The starting design is an antibody Fv modelled against bacterial 6-carboxy-5,6,7,8-tetrahydropterin synthase.

Target: MPKWIVSKSIEIDASHIVEGYNGPCARLHGHRWRIEASIIVEKLNEIGIGIDFSEIKQKLENLNLDHQHLNDIISPATAESLAKYIFDTLKQQGLNVLKVTVWETPNNKIEYSDD

Starting design: VH: QVQLTESGPGLVAPSQSLSITCTVSGFSLTGYAVHWVRQPPGKGLEWLVVIYADDNKHYNSALKSRLSISKDNSKSQVFLKMNSLQTDDTAMYYCARLNHDDYWGQGTTLTVSS VL: DIELTQSPATLSVTPGDSVSLSCRASQSIDDLLHWYQQKSHESPRLLIKYASTLESGIPSRFSGSGSGTDFTLSINSVETEDFGMYFCQQGFSSKKTFGGGTKLEIK

The predicted pose of the binder on its target:
């Protein structure tokens, strides 16, 4: 069965504390996070588009993560928890989510999928 | 304007249950954690429980067996329940946004008395 | 659970004095220690977050210091509106705790 995977990312500025951790990450940190949703599409519309990148962008922005303190949203406030939270939320909104990818830094990423 | 307002029964007999509601405005429960803190008369502050935007929860270890917390995002309400009340549960009960934030309700008094 | 021990239990001072309040944690909590003020019949108010960051709207006579297990709230030249209770609170654990408090009262 042919399918397309449409991916869109946004960047957010958010702070977090990894609670209970004694080390450089224990104190309050601000990061420029990159978050990406990868959506499975099985049909294209009349102009050859499966899902508009701007729709994915808007759904990511509507999570209201930018300029937030992640410890108010998720616990523990880790990249792993953030990826799962985004995945579950987008899936509940009706998107056929393949995976969510979160970069805490340019070199460190977490991917979450339930399959 | 961010506001939190507690409402509760005021007076409850020992062994019964406390149920108090925190009604919030000026922010969404889908973006912020809400904590419960109590203060017995003339005494210090005791943290009870937190509910996060994603509905995860952490409890004061000494009280965990008697506490539950839930919320209704559409009604902007957080619900605290405490079972098996004793007279030493008499206190002012606050809901608040803590740590990174500083928003407190005015509190609601619970008296546990025969 | 992390215990916070505040000392002294009571400070009696004259307006204009400078004072320091102590908070000691039972384990290292890095800089995740916050200070609250509570006046009679009021809700607590945040003064200092993350050990040393002054909250917006709090007078500069308040300052915080410390890291690890030992923390200090300092008030330079106490004013009459400063009398009341002071609590420390740790944000290191997912299970928060408050110190027992220090009462600042007029001599």

Numbering runs sequentially along each chain. Heavy CDR-H2 lies along target N71 to S75 and reaches target Y85, while the light chain meets target loop residues between I17 and L28. All structures and mutation effects here come from computation, not measurement. Each round mutates the incumbent, the best design so far, and mutations carry forward only where stated.

## Round 1

Heavy A33 packs and backbone-bonds with target D72, and heavy H100 rests on target H69. What does heavy A33G+H100Y do?

Prediction: The pair is expected to reduce affinity. The pose shifts, heavy G33 only grazes target D72, and heavy Y100 meets target Q68. Losing backbone hydrogen bonds to target D72 and I73 may be the cost.

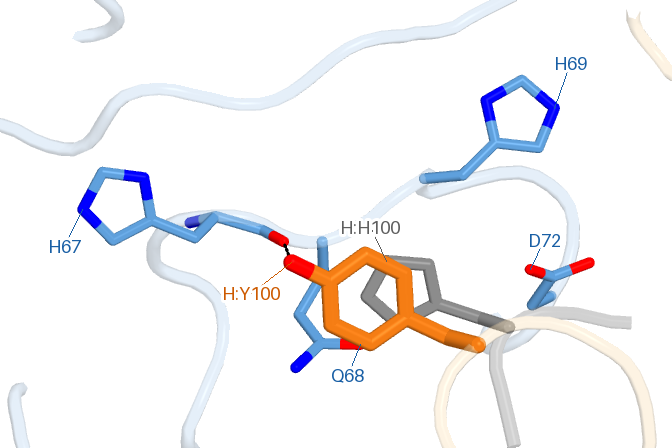
Heavy H100Y near target Q68, H69 and D72, with the old binder overlaid on the new pose (old side chain gray, new orange, target blue). Dashes in these pictures mark polar contacts in a single prediction; some don't hold up in repeat predictions, and the text doesn't count them.

## Round 2

Light D30, in CDR-L1, brushes target G23 and A26. How does light D30T fare?

Prediction: Expected affinity is about unchanged. Threonine hydrogen-bonds to the target A26 backbone, perhaps offset by light F92 leaving target N22.

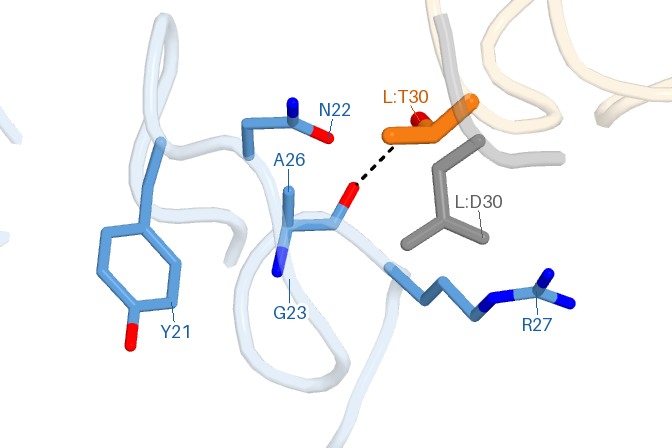
Light D30T near target G23, A26 and R27.

## Round 3

Light D30 skims target G23 and A26, and light S93 skims target E19. What about light D30L+S93D?

Prediction: This is expected to be a much weaker binder. Leucine finds target L28, but the pose shifts and heavy contacts with target N71 and D72 are lost. Light D93 may also repel target E19.

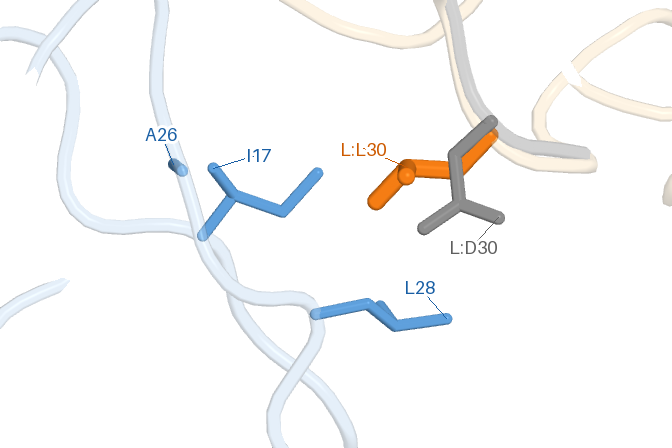
Light D30L near target A26 and L28, with the old binder overlaid on the new pose.

## Round 4

Light D31 lies against target R27, and light G91 grazes target E19. What follows from light D31Y+G91H?

Prediction: Little change in affinity is expected, although the pose is different. Light Y31 hydrogen-bonds to target S15 and packs on L28; light H91 bonds to target H69 and D72. The new contacts may simply replace old ones.

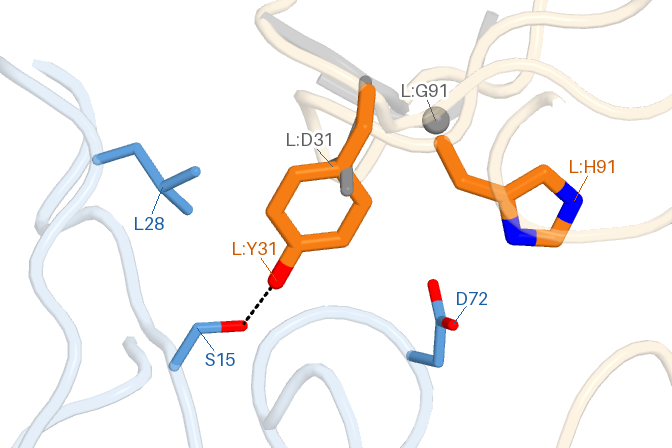
Light D31Y+G91H near target S15, L28 and D72, with the old binder overlaid on the new pose.

## Round 5

Heavy Y32, in CDR-H1, has only glancing contact with target Q68 and D72. What does heavy Y32T change?

Prediction: A weaker binder is expected. Threonine bonds to the target D72 backbone, but heavy A33 and A53 lose contacts with that residue. The tyrosine may help position its neighbors.

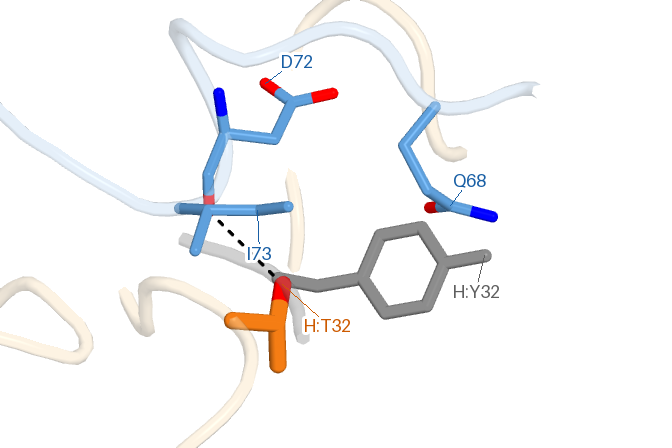
Heavy Y32T near target Q68, D72 and I73.

## Round 6

Heavy Y52 covers target N71, D72 and S75. Light D31 touches target R27, light L32 target I17, and light Y50 target I17 and L28. How does heavy Y52D with light D31H+L32A+Y50F fare?

Prediction: The set is expected to reduce affinity sharply, and no reliable pose emerges. Lost packing and a new acid near target D72 are plausible causes.

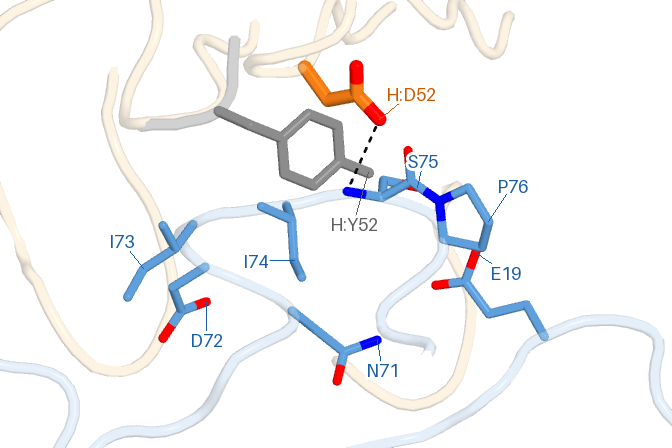
Heavy Y52D near target N71, D72 and S75.

## Round 7

Heavy H100, in CDR-H3, touches target H69, while light D30 skirts target G23 and A26. What comes of heavy H100L with light D30N?

Prediction: This is expected to be a stronger binder and becomes the incumbent. Leucine packs on target L28 and H69, heavy N99 gains contacts, and heavy D101 no longer crowds the like-charged target D72. Light N30 remains peripheral. Better packing and less repulsion may both contribute.

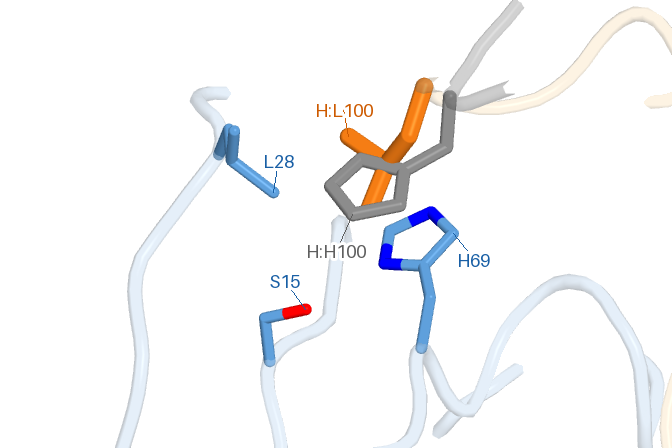
Heavy H100L near target L28 and H69.

## Round 8

Heavy T30 has no lasting contact, and heavy D54 meets target I73, I74 and Y85. Heavy N99 engages target H69, N71 and D72, and heavy L100 target L28 and H69. What does heavy T30I+D54N+N99Y+L100R do?

Prediction: Together they are expected to enhance affinity, and all four carry forward. In a shifted pose, heavy I30 reaches target Y85 and T89, heavy N54 bonds to the target S75 backbone, and heavy Y99 rests on target D72. Heavy R100 hydrogen-bonds to target N64 and Q68 and lies against D72 and I73. Added positive charge may suit this acidic spot, though no mutation is isolated.

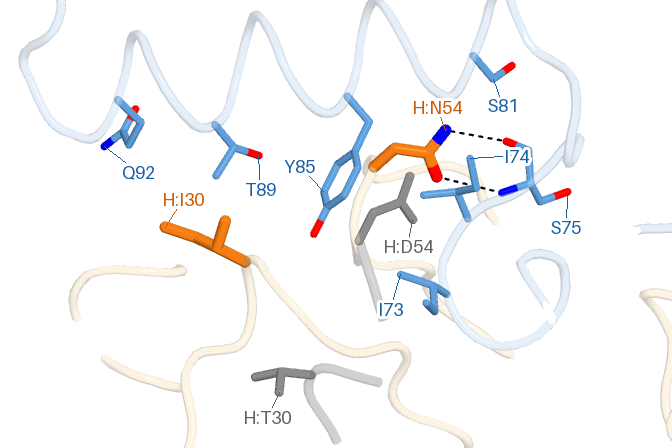
Heavy D54N+T30I near target I74, S75, Y85 and T89.

## Round 9

Heavy I30 packs on target T89 and backbone-bonds to Y85; light S93 hydrogen-bonds to target E19. What about heavy I30A with light S93R?

Prediction: An equally strong binder, roughly, is expected. Alanine keeps the backbone bond, and arginine lies against target E19 without a salt bridge. Either both sites are tolerant or the effects cancel.

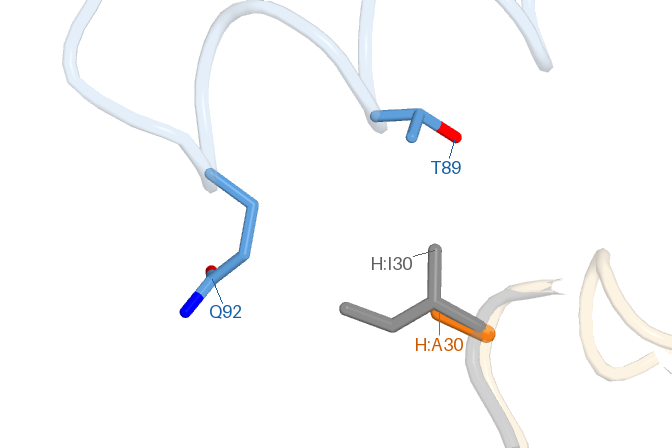
Heavy I30A near target T89 and Q92.

## Round 10

Heavy Y52 spans target D72 to S75, and heavy N56 bonds to target S75. Light L32 touches target H69, and light S94 bonds to target E19. How does heavy Y52L+N56L with light L32D+S94Q fare?

Prediction: A far weaker binder is expected, with no dependable pose. Disturbing both chains' footholds at once may be too much.

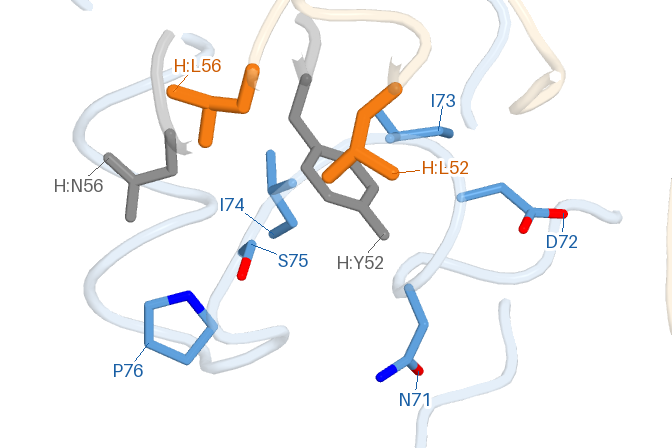
Heavy Y52L+N56L near target D72 to S75.

## Round 11

Light N30 now packs on target L28. What happens when light N30D restores the original residue?

Prediction: The reversal is expected to enhance affinity and joins the incumbent. Aspartate forms a salt bridge with target R27 and bonds to the L28 backbone, while light S28 also engages target R27. The charge probably pays because this pose puts the arginine within reach.

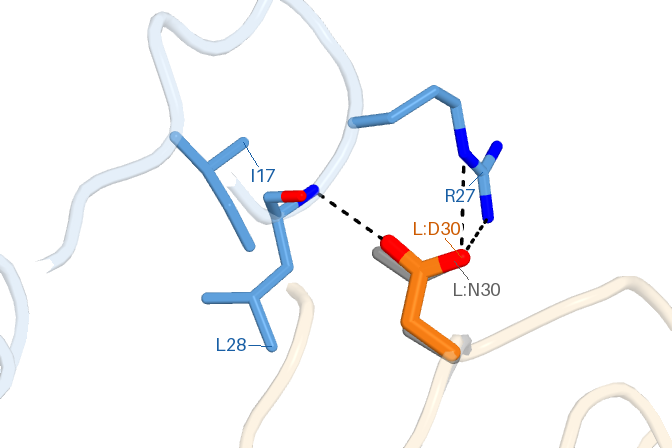
Light N30D near target R27 and L28.

## Round 12

Heavy Y52 lies along target D72 to S75, and light S94 bonds to target E19 through backbone and side chain. What does heavy Y52E with light S94Y do?

Prediction: Expected affinity falls steeply, and the pose is uncertain. Glutamate may repel target D72, and tyrosine may crowd target E19.

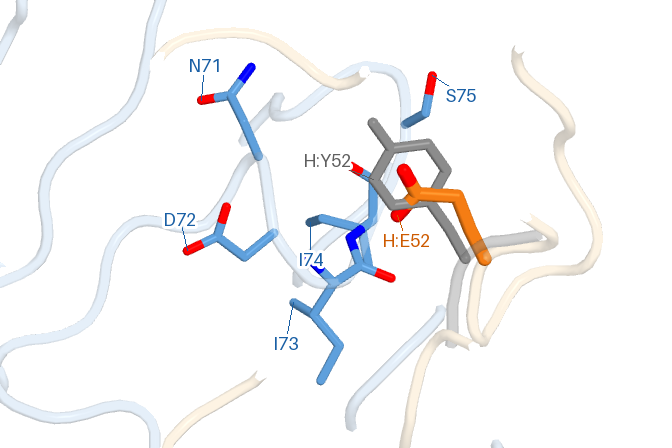
Heavy Y52E near target D72 to S75.

## Round 13

Heavy G31 grazes target I73 and Y85, and heavy R100 meets target N64, Q68, D72 and I73. Light D30 pairs with target R27, and light Y50 contacts target H69 and D72. What about heavy G31L+R100D with light D30F+Y50N?

Prediction: The combination is expected to reduce affinity. Heavy L31 reaches target L63 and light F30 rests on target R27, but the salt bridge goes, and heavy D100 and light N50 largely disengage. The lost polar contacts probably outweigh the new packing.

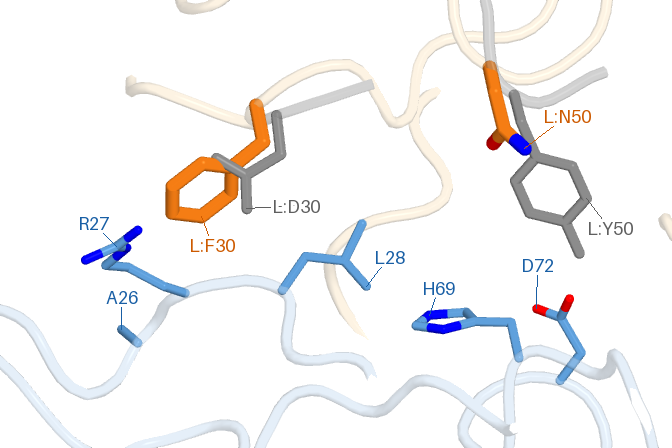
Light D30F+Y50N near target R27, H69 and D72.

## Round 14

Heavy A53 sits against target I73 and Y85, backbone-bonded to the former. How does heavy A53I fare?

Prediction: It is expected to be a weaker binder. Isoleucine keeps those contacts and adds target I74, yet heavy I30 leaves target T89 and Q92. The extra bulk may push CDR-H1 off that helix.

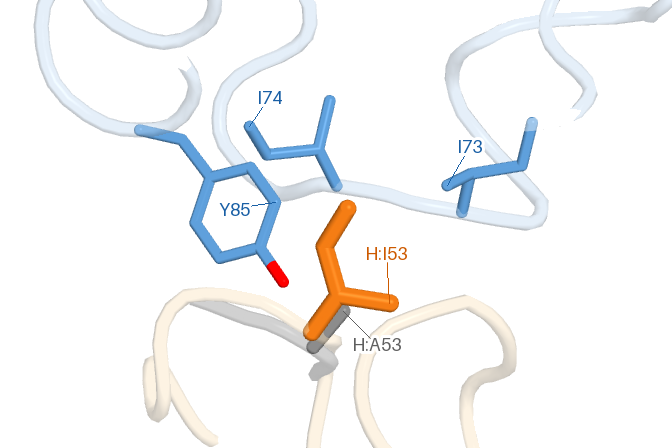
Heavy A53I near target I73, I74 and Y85.

## Round 15

Heavy G31 brushes target I73 and Y85, where heavy A53 packs. What follows from heavy G31T+A53M?

Prediction: The pair is expected to reduce affinity greatly. Threonine meets target T89 and methionine target I74 and Y85, but the pose shifts and backbone bonds to target I73 and Y85 disappear. Crowding is again a likely cause.

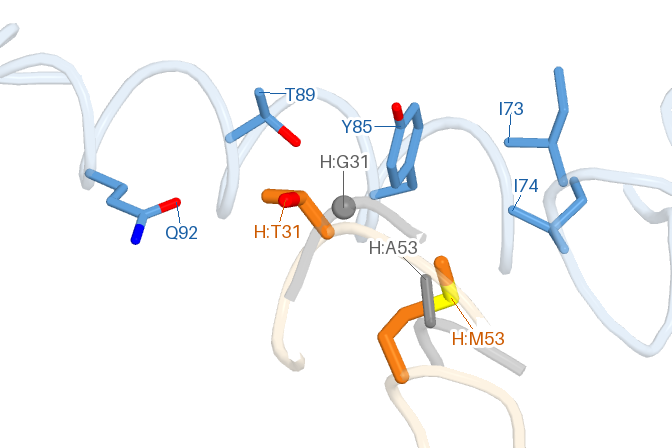
Heavy A53M+G31T near target I74, Y85 and T89, with the old binder overlaid on the new pose.

## Round 16

Light S94, in CDR-L3, holds target E19 by backbone and side chain. What does light S94H do?

Prediction: A weaker binder is expected. Histidine keeps a side-chain bond, but the backbone bond goes, as does light S93's bond to target E19. Serine's small size probably lets the loop approach closely.

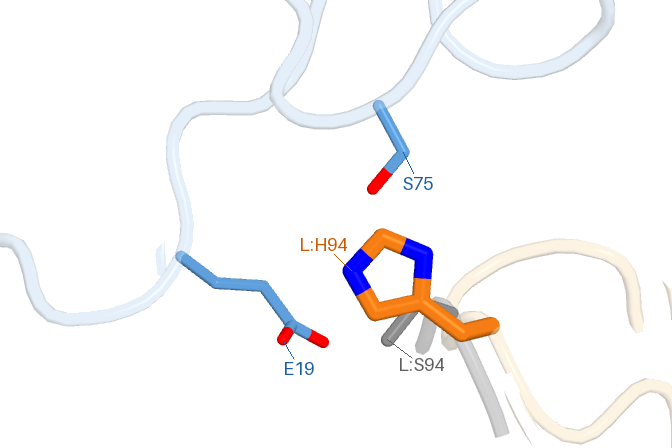
Light S94H near target E19 and S75.

## What the target wants

The best design comes from round 11 and differs from the start by heavy T30I+D54N+N99Y+H100R. It has a confidently modelled interface and is expected to be a much stronger binder.

Final design: VH: QVQLTESGPGLVAPSQSLSITCTVSGFSLIGYAVHWVRQPPGKGLEWLVVIYANDNKHYNSALKSRLSISKDNSKSQVFLKMNSLQTDDTAMYYCARLYRDDYWGQGTTLTVSS VL: DIELTQSPATLSVTPGDSVSLSCRASQSIDDLLHWYQQKSHESPRLLIKYASTLESGIPSRFSGSGSGTDFTLSINSVETEDFGMYFCQQGFSSKKTFGGGTKLEIK

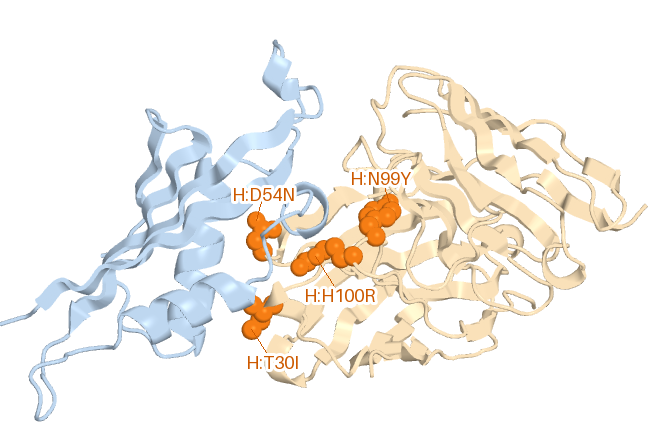
The final complex, target pale blue and binder pale orange, with side chains that differ from the start as orange spheres.

The predictions favor CDR-H2 lying close along target D72 to S75, with aromatic heavy Y52, small heavy A53, and polar heavy N54, N56 and H58 bonding to target S75. Heavy Y99, heavy R100 and light Y50 gather around target D72, though their separate contributions are untested. Heavy position 30 bonds to target Y85 through its backbone, so its side chain seems less critical.

On the light chain, they favor an acid at position 30 facing target R27, hydrophobic L32 and F92 against target I17, and a small hydrogen-bonding serine at position 94 for target E19.

They disfavor extra bulk at heavy 53 or light 94, and threonine in place of heavy Y32. New acids near target D72 or E19 and replacements of heavy Y52 also look risky, although these appear only alongside other mutations.